# Reading a nanobody interface on proteasome assembly chaperone 4

The starting design is a nanobody lying across the strands of proteasome assembly chaperone 4 from Eucarida, with its framework against a helix near the target's N-terminus.

Target: MEGMDEIAPGLGLQEFCSQQGDSTIYYHLLNLSGSVYVWVGTEQGNLEGMVAALGSRLGPSAVTTLLGSSDAQSLQASHLAERLQRRTQRHILLSLNLPSDELIPHVEQRLLEELCVV

Starting nanobody: EVQLVESGGGLVQPGGSLRLSCAASGFSSGYKAMSWVRQAPGKGLEWVATILELVPVTDYVDSVKGRFTISRDNAKKSLYLQMNSLRAEDTAVYYCAKIRFGPRLEAYRGQGTLVTVSS

Predicted structure:
């Protein structure tokens, strides 16, 4: 059963896109009470990696790679997840699947617009 | 095909406890979370709790924090919801949901198990 619409209001599922230059960027979010899962990519079907930035009441956030290797984009994803965690104060699971790091500032701005609300 | 079967619902007095179970069958690759959602009579679906597979994270709606505990048993491919200190407002059909993270979020749910909290 692919009843995403019937469960989505209870699960906080969101899908949207943005445009930067010739790139169309797709965003898939799962908003929970204390956690947010974020997938971002320019091609459907990619899942190149996932990082987590976990908040703690007792100290700074912990960032770890869940899937994929520790390379340059994984580091950029970790930094973005940490920034998102600080701004939202929720656990962030982030899968960043962009062809270029040049898109990251645009992606960050668009995600902050979606996640940083009153 | 993914199949999820909930069990453990029933009639219980306020202050009582129930343990719900969810058995998963079928092929299941890449899933990253299991959740409980509920639907009270005449209301929409409400998320209750989620347990993530790859990190030690559980998350609960505020109204159940401290009373409900989500857990899993990987060997039995089962998800549990321990519900303590039940209140009338917890009356609902409880559904187990499996969420697969990826380029498209996919969620699958079972047919539900009814929990009635009444004197």
């Amino acid at each position: 059963m692919e009843g995403m619409d019937e469960i989505a209001p209870g699960l906080g599922l969101q899908e949207f896109c943005s445009q930067q230059g010739d790139s169309t960027i797709y965003y898939h979010l799962l908003n929970l009470s204390g956690s947010v899962y974020v997938w971002v990519g320019t091609e459907q079907g990619n899942l190149e990696g996932m990082v987590a930035a976990l908040g703690s009441r007792l100290g700074p956030s912990a960032v770890t790679t869940l899937l994929g290797s520790s390379d340059a984009q994984s580091l950029q994803a970790s930094h973005l997840a940490e920034r998102l965690q600080r701004r939202t104060q929720r656990h962030i699971l982030l899968s960043l699947n962009l062809p270029s790091d040049e898109l990251i500032p645009h992606v960050e701005q668009r995600l902050l617009e979606e996640l940083c609300v009153v | 095909e993914v199949q999820l079967v909930e069990s453990g619902g029933g009639l219980v007095q306020p202050g009582g406890s129930l343990r719900l179970s969810c058995a998963a069958s079928g092929f299941s690759s890449g899933y990253k979370a299991m959740s409980w959602v509920r639907q009270a009579p005449g209301k929409g679906l409400e998320w209750v709790a989620t347990i993530l597979e790859l990190v030690p994270v559980t998350d609960y709606v505020d109204s159940v924090k401290g009373r409900f505990t989500i857990s899993r048993d990987n060997a039995k491919k089962s998800l549990y919801l321990q519900m303590n200190s039940l209140r009338a407002e917890d009356t609902a059909v409880y559904y187990c949901a499996k969420i697969r993270f990826g380029p498209r979020l996919e969620a699958y749910r079972g047919q539900g198990t009814l929990v009635t909290v009444s004197s």

CDR3 covers target H28, L30, Y37 and W39, while CDR2 meets target L32, L66, L67 and L93. Numbering runs sequentially along each chain, and residues belong to the binder unless marked as the target's. Every verdict on binding, like every structure here, comes from prediction rather than measurement. Each mutant is compared with the reference, the best design so far.

## CDR1 and CDR2 across the strands

What comes of Y31->Q, V57->Y and A107->T? Y31 has no stable partner, V57 rests on target H91, and A107 grazes target M4, I7 and L11.

Result: The mutant ranks far higher and becomes the reference. Q31 hydrogen-bonds to target Y37, S95 and the G49 backbone. Y57 bonds to target S35 and lies against target L93, while T107 meets target L11. The new hydrogen bonds plausibly help, though no swap can be credited alone.

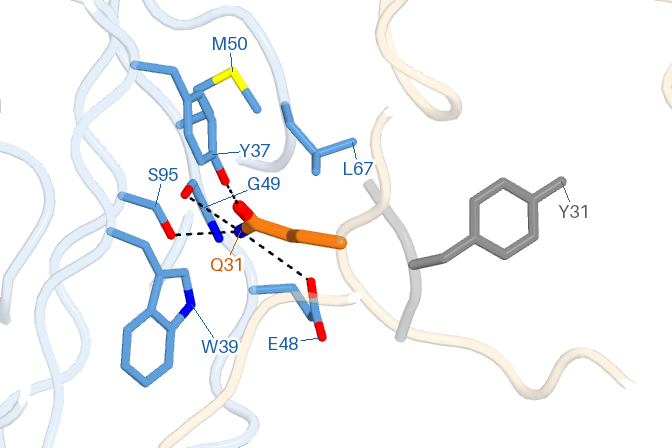
Y31->Q near target Y37, G49 and S95, with the old side chain overlaid in gray, the new in orange and the target in blue. Throughout, dashed lines are the polar contacts of just the one model drawn; only those that persist from model to model count as bonds in the text.

How do L52->I, F101->L and L105->V fare? L52 touches target M50, F101 spans target H28, L30, Y37 and W39, and L105 meets target L13, E15 and H28.

Result: Predicted binding is worse. I52 moves to target L93 and V105 keeps its partners, but L101 loses target L30 and W39, and Q31's hydrogen bonds disappear. Leucine may be too small to replace the ring.

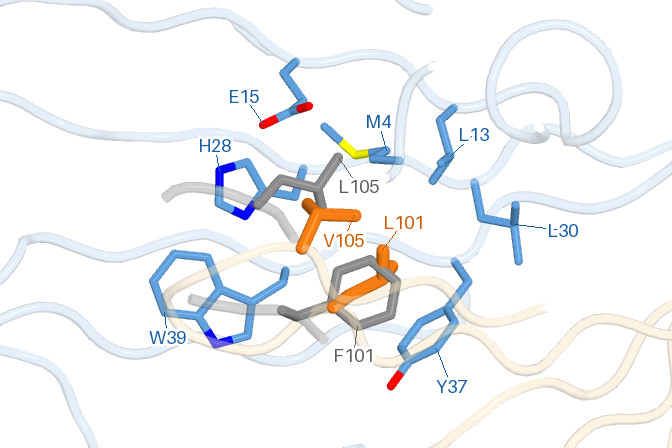
F101->L and L105->V beside target L13, H28, Y37 and W39.

What about three aromatic swaps, L54->Y, Y57->F and L105->Y? L54 contacts target L67, Y57 bonds to target S35, and L105 sits against target L13, E15 and H28.

Result: This mutant ranks far lower. Y54 finds no lasting contact, F57 touches target S35 without a hydroxyl to bond with it, and Y105 retains the same neighbors. Either loss could matter, as could the bulk at 105.

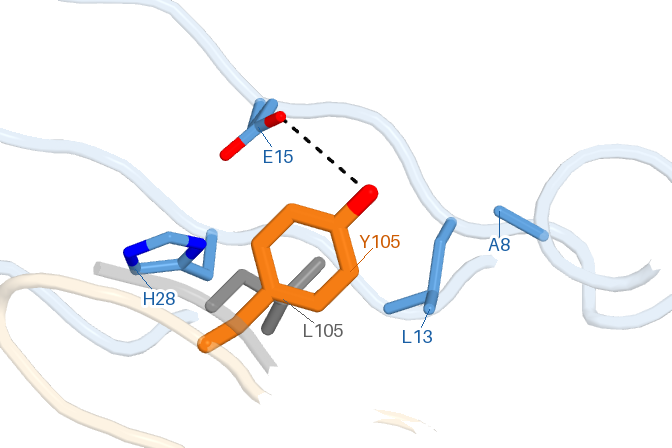
L105->Y among target L13, E15 and H28.

Do S28->T and L54->N matter? S28 has no regular partner, and L54 leans on target L67.

Result: The ranking is about level, so the reference stays. T28 remains unengaged and N54 still reaches target L67, suggesting that this spot does not require a hydrophobic side chain.

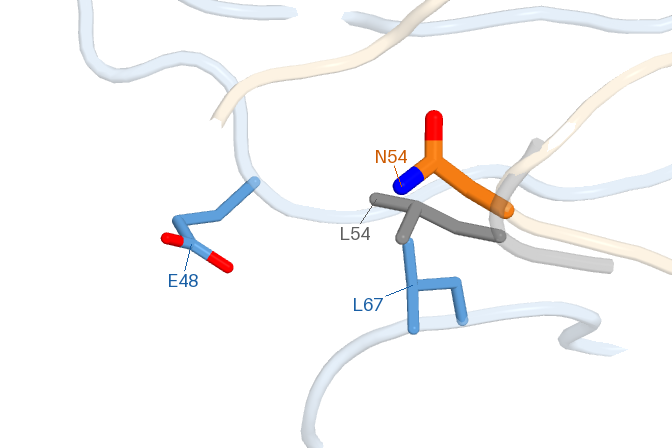
L54->N beside target E48 and L67.

And if L54->N comes with L52->I, changing the leucines on target L67 and M50 respectively?

Result: Predicted binding is essentially unchanged, and neither swap is kept. I52 holds target M50, while N54 only brushes target L67, a contact that seems to contribute little.

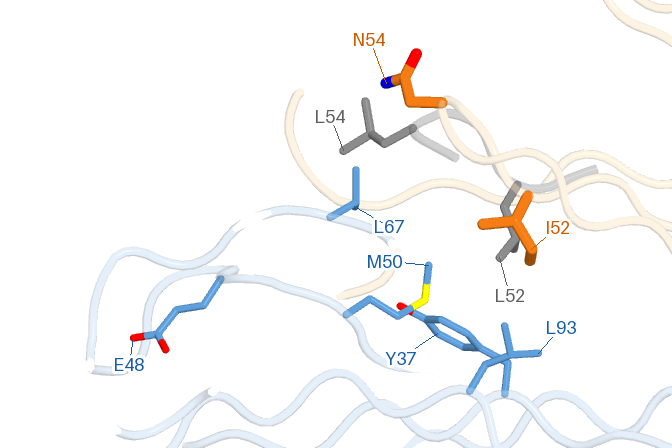
L52->I and L54->N near target M50, L67 and L93.

## CDR3 and its CDR1 neighbors

What follows from G102->Y and L105->Y? The G102 backbone hydrogen-bonds to target H28, and L105 contacts target L13, E15 and H28.

Result: The pair ranks far lower. Y102 touches target G45 but gives up the backbone bond, and Q31 loses target G49 and S95. Although Y105 adds target M4 and a bond to the target L29 backbone, the large rings probably disturb how the loop sits.

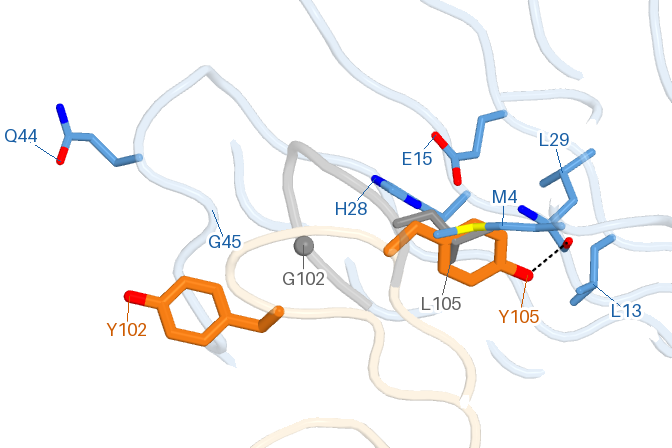
G102->Y and L105->Y around target H28, L29 and G45.

How does the loop take P103->Q and R104->L? P103 lies against target Y26, W39 and E43, while R104 skims target H28.

Result: It is predicted to bind worse. Q103 loses target W39, and L104 has no settled partner. Proline's rigid ring may suit the tryptophan, though an exposed leucine could also cost something.

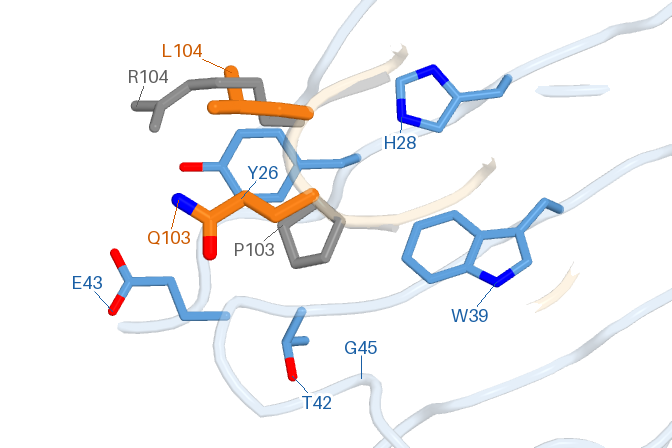
P103->Q and R104->L near target Y26, W39 and E43.

What happens with Q31->H and L52->I? Q31 bonds to target Y37, S95 and G49, and L52 touches target M50.

Result: The mutant ranks lower. H31 makes none of those bonds, while I52 contacts target M50 and L93. Since I52 is tolerated in an earlier mutant, histidine is the likelier cause.

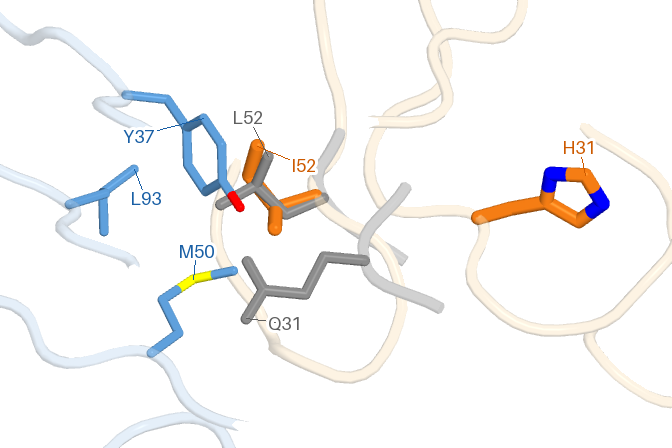
Q31->H and L52->I, overlaid on the new pose, near target Y37, M50 and L93.

Where do S35->D, F101->G and G102->S lead? Binder S35 grazes target L11, F101 covers the patch around target Y37, and G102 bonds to target H28.

Result: Predicted binding is far worse. The nanobody cannot be placed reliably, so no new contacts can be read. Removing the ring and introducing a charge near a leucine are both possible causes.

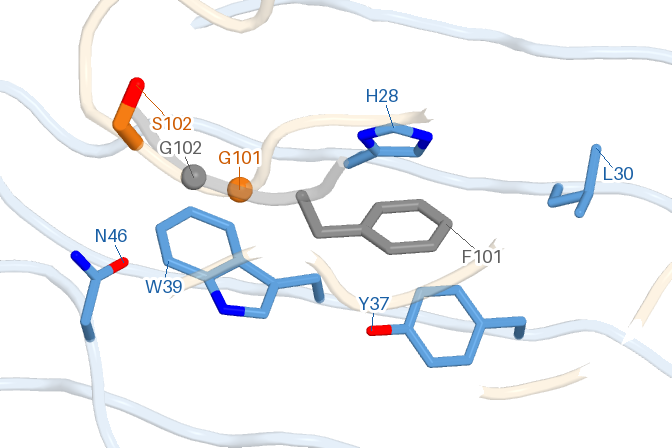
F101->G and G102->S with target H28, L30, Y37 and W39.

What do A33->V, F101->V and T107->Q bring? A33 just reaches target L30, F101 covers it along with target H28, Y37 and W39, and T107 touches target L11.

Result: This one ranks far lower. V33 gains target L30 and Y37, V101 loses target L30, and Q107 moves to target I7. Framework contacts with the helix thin out too. The two valines apparently do not make up for the losses.

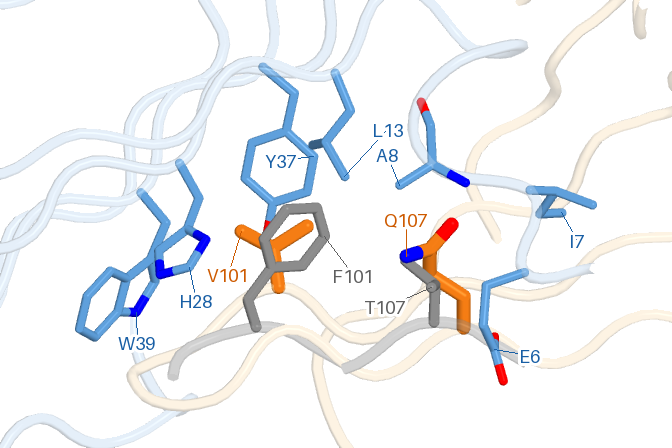
F101->V and T107->Q with target I7, H28, Y37 and W39.

How about G30->N with F101->L? G30 lightly touches target E48, and F101 bridges target H28, L30, Y37 and W39.

Result: The mutant is predicted to bind far worse. N30 finds no partner, L101 keeps only target Y37 and W39, and Q31 loses its bond to target G49. Reduced coverage at 101 may combine with lost glycine flexibility in CDR1.

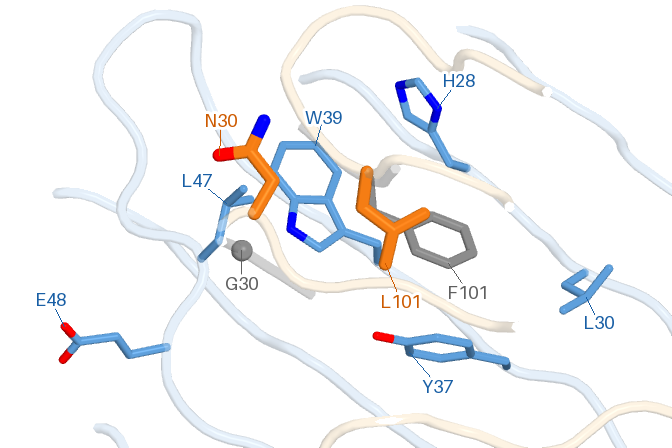
G30->N and F101->L near target Y37, W39 and E48.

## In and around CDR1

What is the effect of Q31->M, T50->F and Y57->M? Q31 bonds to target Y37, S95 and G49, T50 touches target L32, and Y57 bonds to target S35.

Result: The design ranks far lower, and its pose shifts. M31 meets target M50 and L66, F50 adds target Y37, and M57 meets target L54, H91 and L93. Nonpolar contact seems a poor substitute for hydrogen bonds that may fix the orientation.

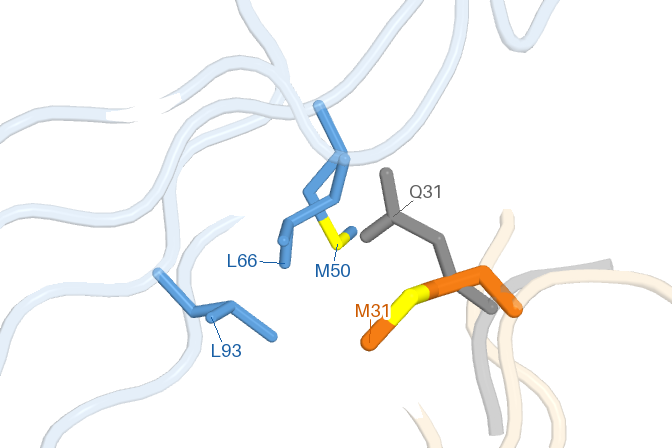
Q31->M, overlaid on the new pose, beside target M50, L66 and L93.

And Q31->E with R100->K and T107->Y? Q31 has those same hydrogen bonds, R100 has no stable contact, and T107 rests on target L11.

Result: The ranking hardly moves, and the reference stays. E31 bonds to target Y37, W39 and S95, and K100 remains free. Y107 spreads over target I7, A8, P9 and L11, while V37 and L45 lose target I7. Glutamate likely preserves glutamine's role as a hydrogen-bond acceptor.

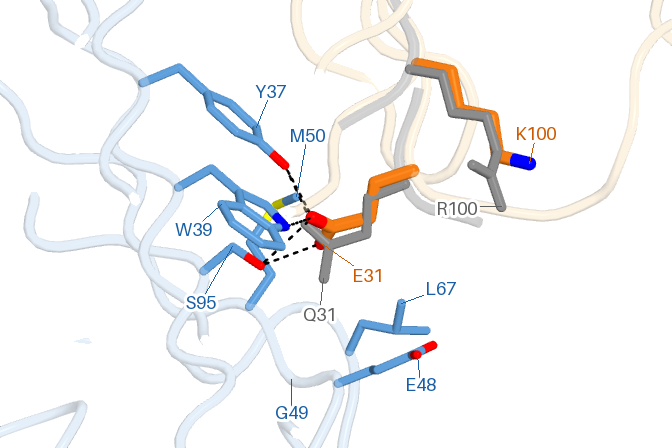
Q31->E and R100->K with target Y37, W39 and S95.

What of M34->S and P56->G, where neither residue consistently touches the target?

Result: The mutant ranks higher, and both swaps join the reference. Neither new residue engages the target, and T107 loses target L11, so contacts do not explain the gain. A change in loop shape is one possibility.

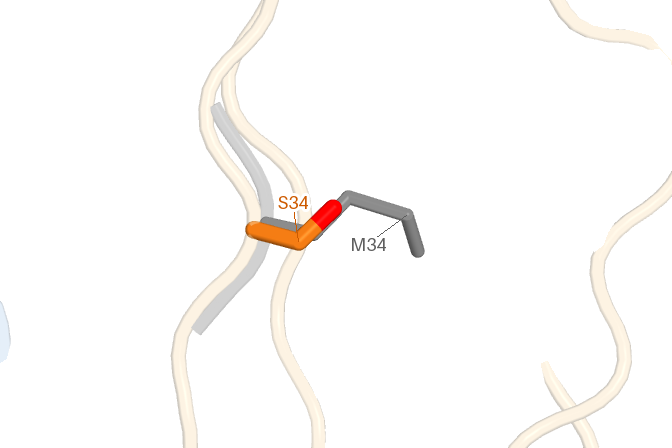
M34->S, with no target residue close enough to draw.

## CDR2 and CDR3 together

How do D59->T, F101->L and R104->L compare? D59 hydrogen-bonds to target S35 and the backbone of target S33 and G34. F101 covers its patch around target Y37, and R104 brushes target H28.

Result: Predicted binding is far worse. T59 keeps only a contact with target L32, L101 loses target L30, and L104 is unengaged. Threonine probably cannot replace a carboxylate that gathers several donors, though the other swaps may share the blame.

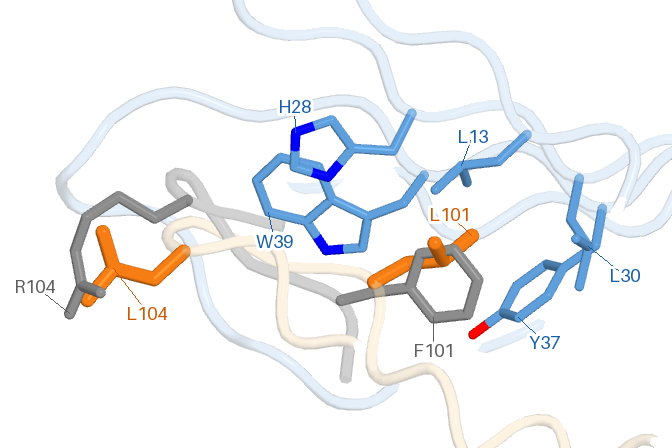
F101->L and R104->L near target H28, L30 and W39.

What if those positions on target S33 and Y37 instead take D59->V and F101->Y?

Result: The mutant ranks far lower, with a shifted pose. V59 has no lasting contact, and Y101 sits on target W39 and M50. Losing the polar anchor, accommodating a hydroxyl, or both may move the binder.

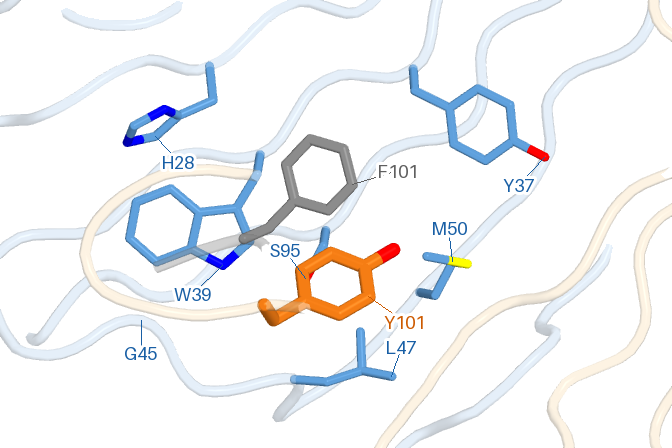
F101->Y among target Y37, W39 and M50.

What comes of L52->Y, V55->D and P103->N? In this reference L52 touches target Y37, M50 and L93, V55 touches target M50 and L66, and P103 touches target Y26, W39 and E43.

Result: The nanobody ranks far lower and docks differently. Y52 meets target A52, L66 and L93, while D55 and N103 scarcely reach the target. Extra bulk and charge plausibly fit poorly on the hydrophobic patch around target M50.

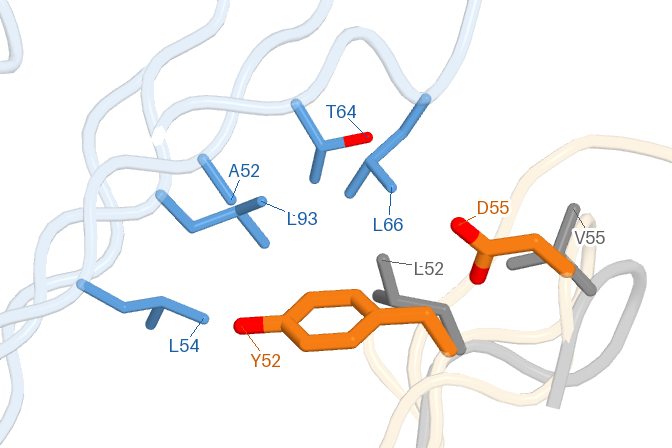
L52->Y and V55->D, overlaid on the new pose, near target T64, L66 and L93.

Where do S35->D, G102->M and L105->G land? Binder S35 skims target L11, G102 bonds to target H28, and L105 contacts target L13, E15 and H28.

Result: They rank far lower. M102 keeps the backbone bond, but G105 gives up most of leucine's contact, D35 has no partner, and V37 and L45 lose target I7. Lost packing and an unpaired charge are likely contributors.

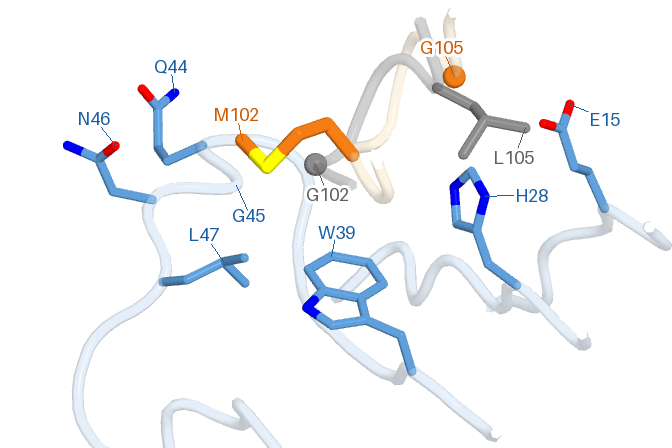
G102->M and L105->G near target E15, H28 and W39.

## The whole interface

The best design carries Y31->Q, M34->S, P56->G, V57->Y and A107->T. It ranks far higher than the start, and its interface is predicted with confidence.

Final nanobody: EVQLVESGGGLVQPGGSLRLSCAASGFSSGQKASSWVRQAPGKGLEWVATILELVGYTDYVDSVKGRFTISRDNAKKSLYLQMNSLRAEDTAVYYCAKIRFGPRLETYRGQGTLVTVSS

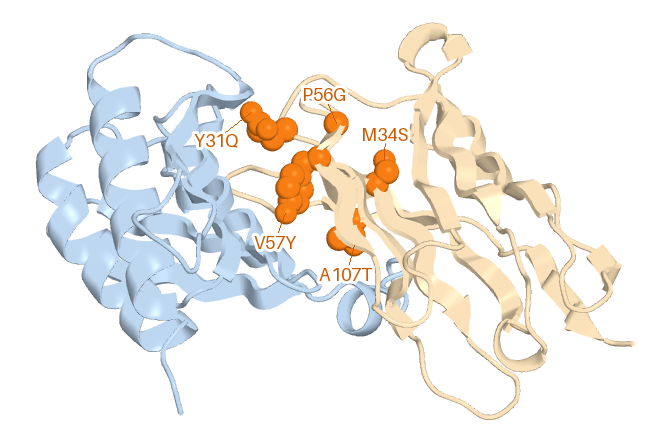
The final complex, with the target pale blue, the binder pale orange and the changed side chains as orange spheres.

What does this target want? The predictions favor polar anchors around a hydrophobic center: glutamine or glutamate at 31 for target Y37 and S95, tyrosine at 57 for target S35, and aspartate at 59 for the target loop at S33. Between them, they favor F101 over target L30, Y37 and W39, supported by G102, P103 and L105. Aliphatic residues at 52 and 55 suit target M50, while framework V37 and L45 cover the helix. Position 54 tolerates asparagine, and S34 with G56 is favored without direct contact.

Because the swaps come in groups, these individual preferences remain inferences. The predictions argue against replacing F101, removing the polar anchors, putting tyrosine at 52, 102 or 105, and placing aspartate at binder position 35 or 55.